# Fitting a minibinder to a hemerythrin domain

The binder covers a largely helical surface of a hemerythrin domain-containing protein from Betaproteobacteria, where hydrophobic side chains lie among polar and charged ones. It starts as a helical minibinder of 66 residues.

Target sequence: MKRSFPLIQLSREHHTALVLAKRAGTCVGDAAASAALLSRINSEYAPDLLAHFATEERELPGVVAPIAPSLILRLFNEHSQLRAFLARIHAGDVTALQPFGELLAAHVRFEERELFPCFETTSNN

Starting binder: SEEEKERIMEEIDNIMDVMKRLAELRAAAAQEGDPESERMAYFLAALEAEAAQKMQSLVQKLQALQ

Predicted complex (target, then binder):
């Protein structure tokens, strides 16, 4: 029995995440821009990102872990690091913005280029 | 070096958080009772064991630096 999970919605959320990642990298050295972005992340982006991570953690392991357990372990590992950056951002640490943006962009690329294709191939069998 | 020790300690903290998340999801899946959820719980438990082996390796590496 095959079940198609709607990766299209997760991929739409990845577009927003990439825009955010770019903004986080461009605030370096600008205290006012950094403070404004921190506030926006905490009020607008973080809840959606945390929900996005939780959805992936619930839906992807059953399909992917039997075939490629290392991809799922990487998913959880990078989600844990991103949650730690979000906690620092919640606490007002502007120095977390650049590494958060770098990891977020790399994480989205990992999911789009490696994890999601594995899920789609496995789910269509 | 102190920098290497800090990096390893951060990796240990990260893998401990990963193990906590995996255990929470495994427990939630185990409570559902359907075959798909039981299969999920089985694979999550296997990932927990893999993460625990990685944590053990990191702890041994840290001890060798002290």
């Amino acid at each position: 029995m095959k079940r198609s999970f709607p990766l299209i919605q997760l991929s739409r959320e990845h577009h927003t995440a990439l825009v955010l990642a770019k903004r986080a990298g461009t605030c370096v050295g600008d205290a006012a821009a950094s403070a404004a972005l921190l506030s926006r992340i905490n009020s607008e982006y973080a809840p959606d990102l945390l929900a996005h991570f939780a959805t992936e953690e619930r839906e992807l392991p059953g399909v992917v872990a039997p075939i490629a357990p290392s991809l799922i372990l990487r998913l959880f590992n990078e989600h844990s690091q991103l949650r730690a950056f979000l906690a620092r951002i919640h606490a007002g640490d502007v120095t977390a913005l650049q590494p958060f943006g770098e990891l977020l962009a790399a994480h989205v690329r990992f999911e789009e280029r490696e994890l999601f294709p594995c899920f789609e191939t496995t789910s269509n069998n | 070096s102190e920098e290497e020790k800090e990096r390893i300690m951060e990796e240990i903290d990260n893998i401990m958080d990963v193990m906590k998340r995996l255990a929470e999801l495994r427990a939630a899946a185990a409570q559902e009772g359907d075959p798909e959820s039981e299969r999920m719980a089985y694979f999550l438990a296997a990932l927990e064991a893999e993460a625990a082996q990685k944590m053990q390796s990191l702890v041994q590496k840290l001890q060798a630096l002290q």

Structures and outcomes are all computed, not measured, with each effect resting on a prediction model's score for the interface. Each trial makes substitutions in the best design so far, called the baseline. Residues belong to the binder unless marked as the target's.

## The two helices at the interface

Ile15, on helix 1, has no steady contact with the target. What does I15W do? The result is superior by the score and becomes the baseline. The pose shifts and Trp15 rests on target Leu73 and Asn77, probably because its large ring spans a gap that isoleucine cannot.

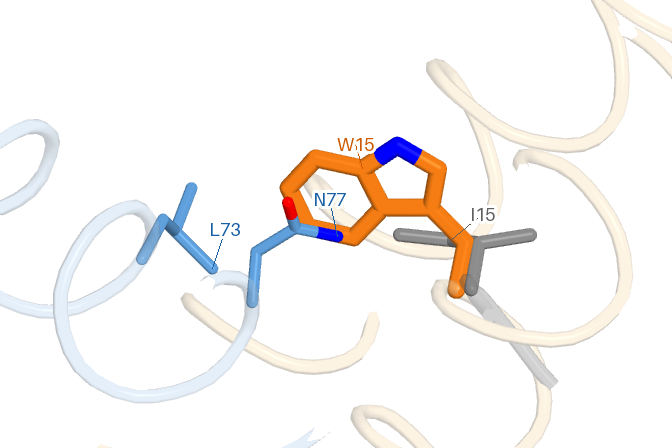
I15W beside target Leu73 and Asn77, with the old side chain gray, the new one orange and target residues blue. In every panel, a dashed line is a polar contact in that particular model; the discussion ignores those that don't recur across predictions.

Asp17 hydrogen-bonds to target Ser80, while on helix 2 Arg39 has no steady partner and Glu50 lies against target Leu73. How does D17Y/R39L/E50V fare? It is a far poorer predicted binder. None of the new side chains holds a contact. Losing both Ser80 and Leu73 as target partners may matter, but no single substitution can be blamed.

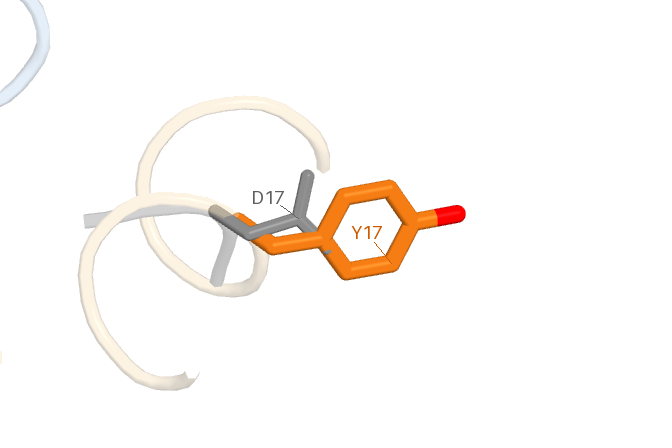
D17Y, with the old binder laid onto the new pose and no target residue near enough to draw.

Does D34S matter, at a loop residue with no lasting target contact? The score stays about level, and the baseline stands. Although the pose shifts, serine finds no partner either.

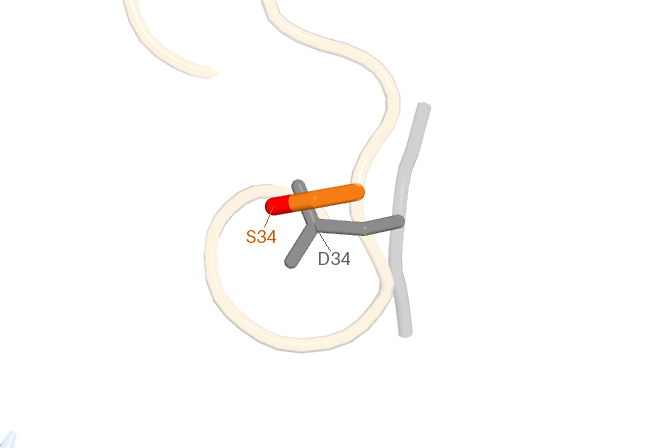
D34S, with no target residue close enough to draw.

What about D17P/L47M/K54L, given that Asp17 bonds to target Ser80, Leu47 sits on target Pro69 and Ile72, and Lys54 grazes target Leu73? By the model, this design is much less likely to bind. Pro17 only brushes target Ser80, Met47 meets target Ala65, Ile72 and Leu73, and Leu54 has no steady contact. Proline tends to disrupt helices, making it a plausible but unproven cause.

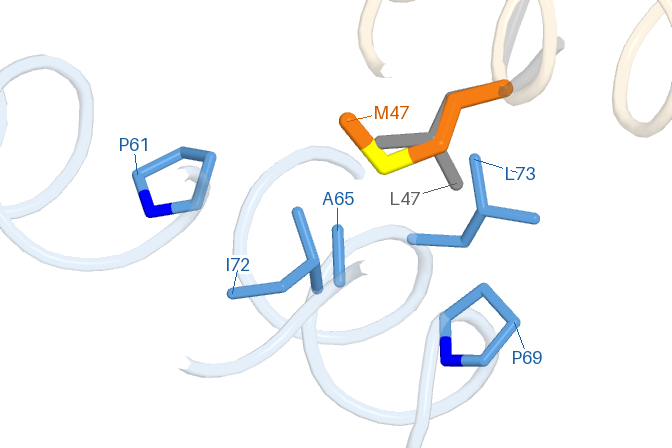
L47M among target Pro61, Ala65, Pro69, Ile72 and Leu73.

What happens with L47F alone, replacing the leucine on target Pro69 and Ile72? The design is far inferior by the score. Phe47 keeps those partners and adds target Ala65, so the contacts do not explain the drop. The pose shifts, perhaps because a rigid ring fits poorly here.

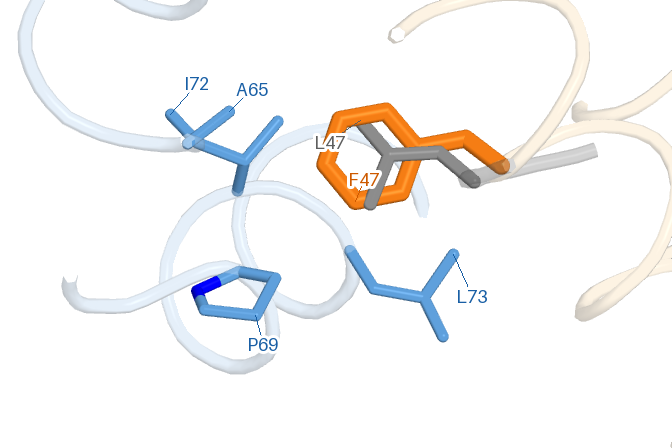
L47F with target Ala65, Pro69, Ile72 and Leu73.

Arg21 forms a salt bridge with target Glu57 and leans on target Phe76, but lies near the like charge of target Arg83. How does R21Q compare? It gives a poorer predicted binder. Gln21 still touches target Phe76 and hydrogen-bonds to target Glu57, suggesting that the salt bridge is worth more than relief from repulsion.

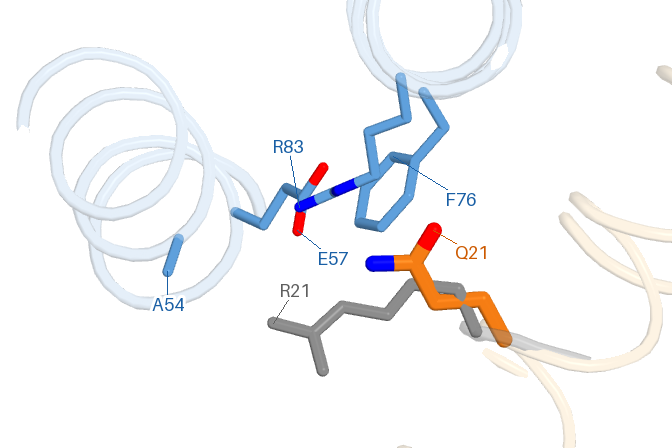
R21Q with target Ala54, Glu57, Phe76 and Arg83.

Asp17, Leu25 and Phe43 touch target Ser80, Phe76 and Pro66, respectively. Where does D17Y/L25M/F43M lead? Predicted binding is about the same, so the baseline stays. Tyr17 lies on target Ser80 and Arg83, Met25 keeps target Phe76, and Met43 moves to target Pro61 and Ala65. New packing may offset the lost hydrogen bond, and Tyr17 is tolerated in this company.

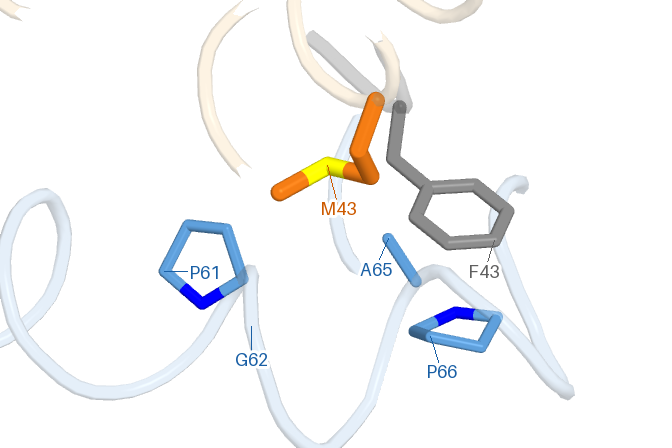
F43M near target Pro61, Gly62, Ala65 and Pro66.

How does L25I/R39K/K54A do, when Leu25 rests on target Phe76, Arg39 is unengaged and Lys54 skims target Leu73? The score hardly moves. Ile25 touches target Glu57 and Phe76, while Lys39 and Ala54 have no steady partners, so little seems to be lost.

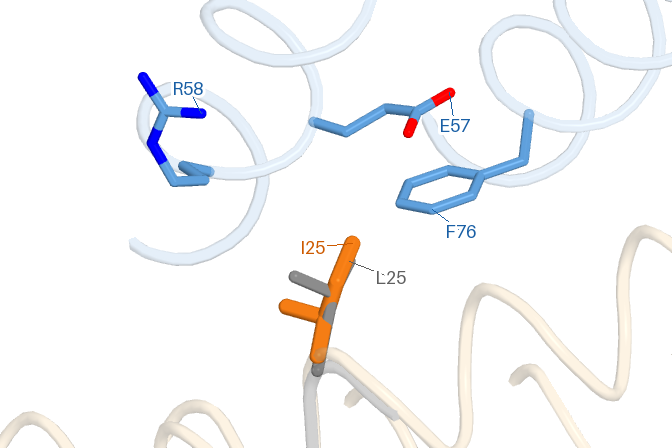
L25I with target Glu57, Arg58 and Phe76.

And L25I/L44V/E50A, where Leu25 meets target Phe76, Leu44 grazes target Pro61 and Glu50 lies on target Leu73? By the model, it is about as likely to bind as the baseline. Ile25 keeps target Phe76, Val44 loses touch and Ala50 scarcely reaches target Leu73. The surrendered contacts appear to be minor.

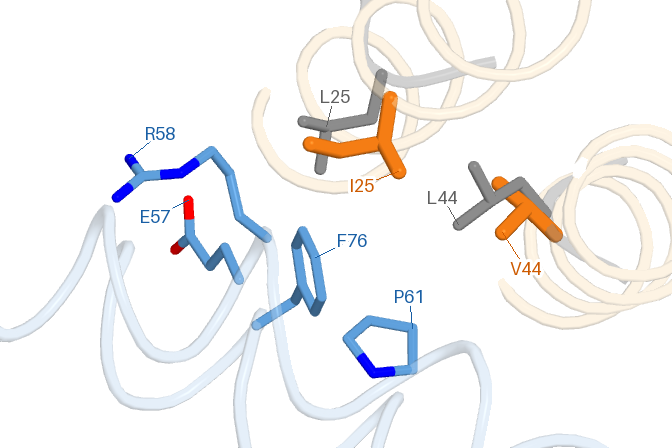
L25I and L44V with target Glu57, Arg58, Pro61 and Phe76.

## Around the target's Phe76 and Leu73

Leu22 touches target Phe76, Ala28 has no steady contact, and Glu50 lies on target Leu73. What comes of L22F/A28E/E50Q? This is a better predicted binder, and all three substitutions carry forward. In a shifted pose, Phe22 spans target Ile72, Leu73 and Phe76, while Gln50 keeps target Leu73. Glu28 forms a salt bridge with target Arg58, which Leu25 now touches too. Broader hydrophobic packing and the charge pair could both contribute.

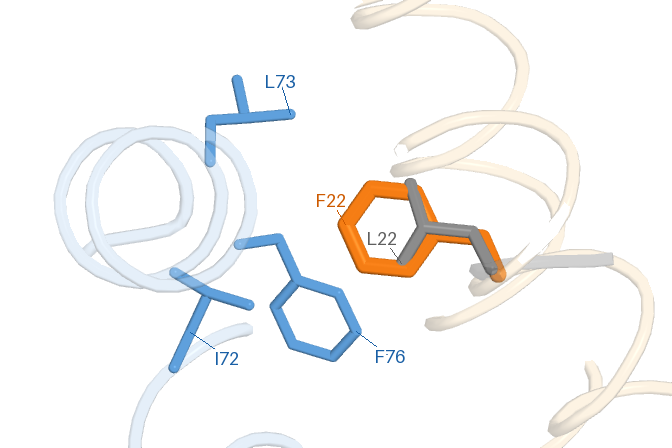
L22F against target Ile72, Leu73 and Phe76.

Asp13 has no steady partner, Phe22 covers that hydrophobic patch, and Met40 rests on target Gly62. What is the effect of D13R/F22L/M40D? The design is inferior by the score. Arg13 is unengaged, Leu22 keeps only target Phe76, Asp40 barely reaches target Gly62, and Leu25 leaves target Arg58. Thinner packing at several places may be responsible.

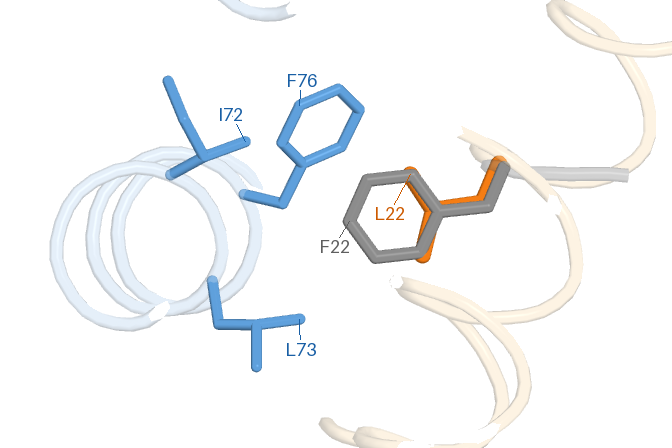
F22L with target Ile72, Leu73 and Phe76.

Gln50 lies against target Leu73, so what does Q50I change? Predicted binding is essentially unaltered, and glutamine stays. Isoleucine touches the same residue, suggesting that a greasier side chain adds little here.

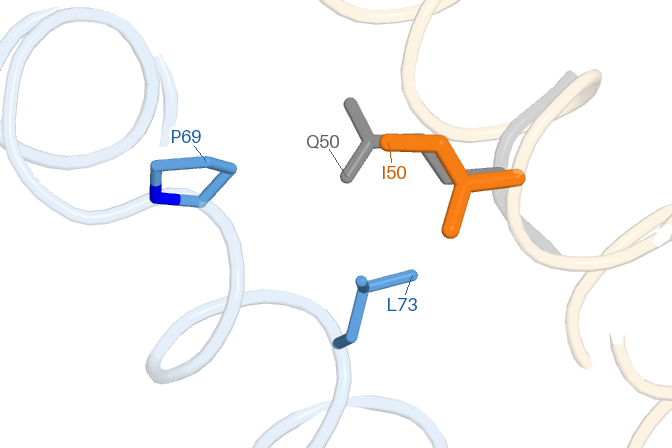
Q50I near target Pro69 and Leu73.

## From the target's Glu57 to Pro69

Phe43 sits on target Pro66, Leu44 now has no steady contact, and Lys54 brushes target Leu73. How does F43W/L44Y/K54I turn out? By the model it is more likely to bind, and it becomes the baseline. Trp43 covers target Ala65 and Pro66, while Ile54 still only grazes target Leu73. Tyr44 lies on target Pro61 and hydrogen-bonds to the backbone of target Glu57. That pairing of ring and hydroxyl is a plausible source of the gain, though it is not tested alone.

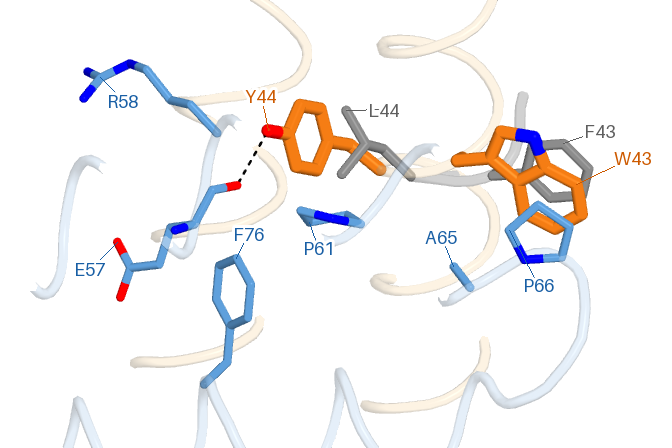
F43W and L44Y with target Glu57, Arg58, Pro61, Ala65, Pro66 and Phe76.

Leu25 now contacts target Glu57, Arg58 and Phe76. What does L25I do by itself? It makes a far poorer predicted binder. Ile25 retains only target Phe76, and packing is also lost between Asp17 and target Ser80 and between Arg21 and target Glu57. Isoleucine branches close to the backbone, a shape that may suit this pose less than the earlier one, where it was tolerated alongside other substitutions.

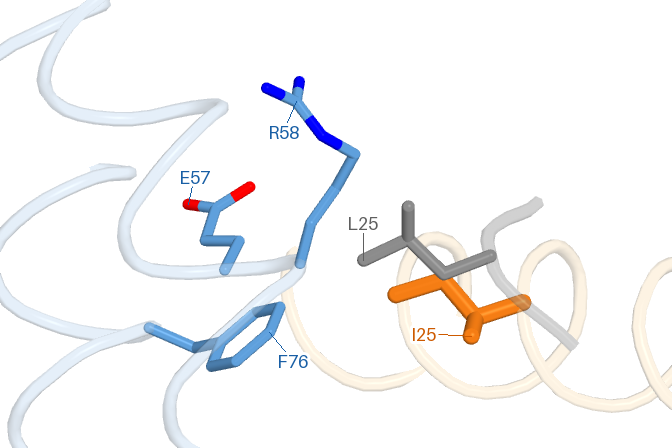
L25I beside target Glu57, Arg58 and Phe76.

What follows from I8L/F22M/M40D, with Ile8 unengaged, Phe22 on target Ile72, Leu73 and Phe76, and Met40 on target Gly62? The score is much the same, leaving the baseline in place. Leu8 finds no partner and Met22 keeps only target Phe76, but Asp40 and Glu36 form salt bridges with target Arg3. These may compensate for the lost packing.

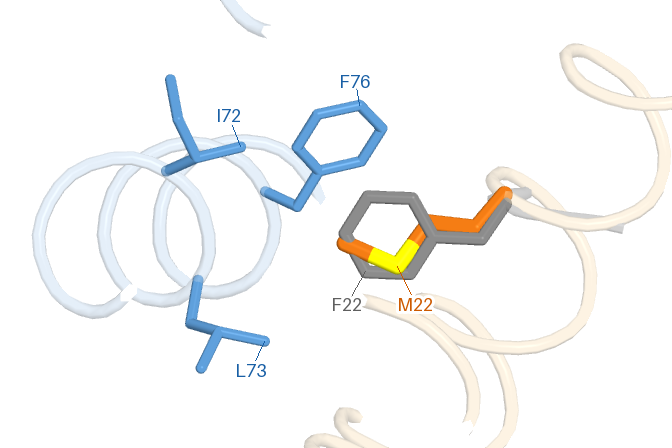
F22M with target Ile72, Leu73 and Phe76.

Asp13 and Glu32 lack steady contacts, and Gln50 touches target Leu73. Does D13R/E32D/Q50L make a difference? It is a comparable predicted binder and is not kept. Arg13 and Asp32 remain unengaged, and Leu50 adds target Pro69, again suggesting that extra hydrophobic contact here counts for little.

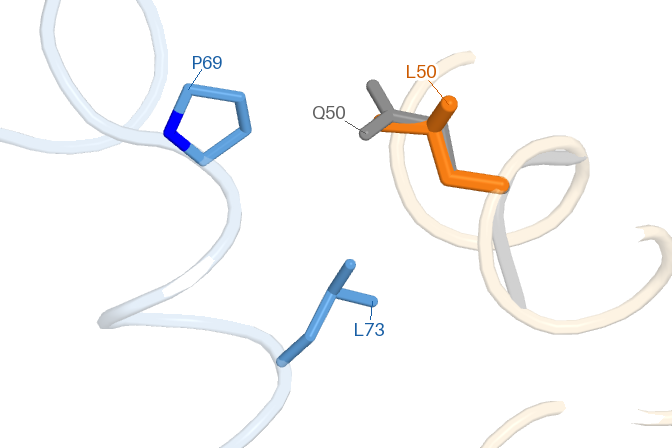
Q50L beside target Pro69 and Leu73.

Trp43 covers target Ala65 and Pro66. How does W43M compare? The model finds it about equally likely to bind, so tryptophan stays. Met43 settles on target Pro61, Gly62 and Ala65, while Leu47 leaves target Pro69. The earlier gain therefore seems not to require tryptophan.

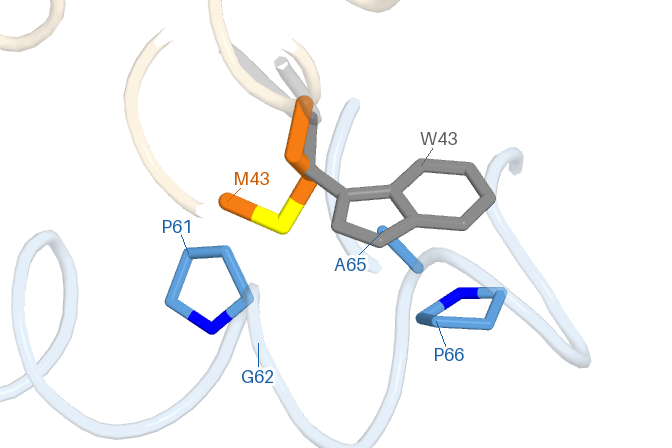
W43M with target Pro61, Gly62, Ala65 and Pro66.

## The whole interface

The best design carries I15W/L22F/A28E/F43W/L44Y/E50Q/K54I. It is a far better predicted binder than the start, with a confidently modelled interface.

Final binder: SEEEKERIMEEIDNWMDVMKRFAELRAEAAQEGDPESERMAYWYAALEAQAAQIMQSLVQKLQALQ

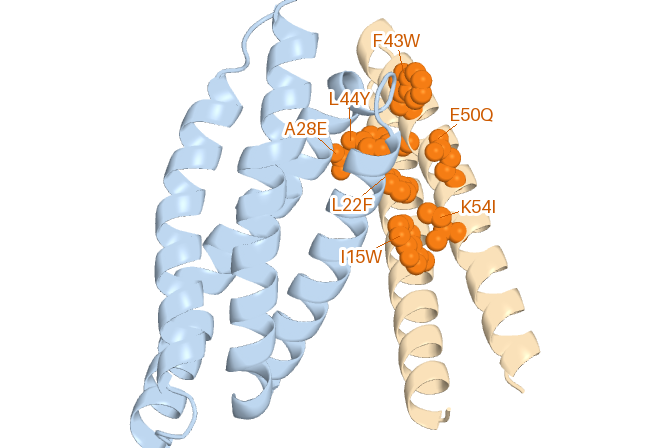
The final complex, with the target pale blue, the binder pale orange and side chains that differ from the start as orange spheres.

The predictions favor hydrophobic cover for target Ile72, Leu73 and Phe76, supplied by Trp15, Val18, Phe22, Leu25 and Leu47. Beside that patch they favor complementary charge, with Arg21 facing target Glu57 and, less certainly, Glu28 facing target Arg58. The stretch from target Pro61 to Pro66 suits tryptophan or methionine at binder position 43, and probably Tyr44 with its hydrogen bond to the target backbone. Asp17 bonds to target Ser80 but appears replaceable, and position 50 accepts several side chains.

The predictions argue against phenylalanine at binder position 47, a neutral glutamine at 21, isoleucine at 25 in the final setting, and probably proline within helix 1. Here, added contacts alone do not ensure a better predicted binder.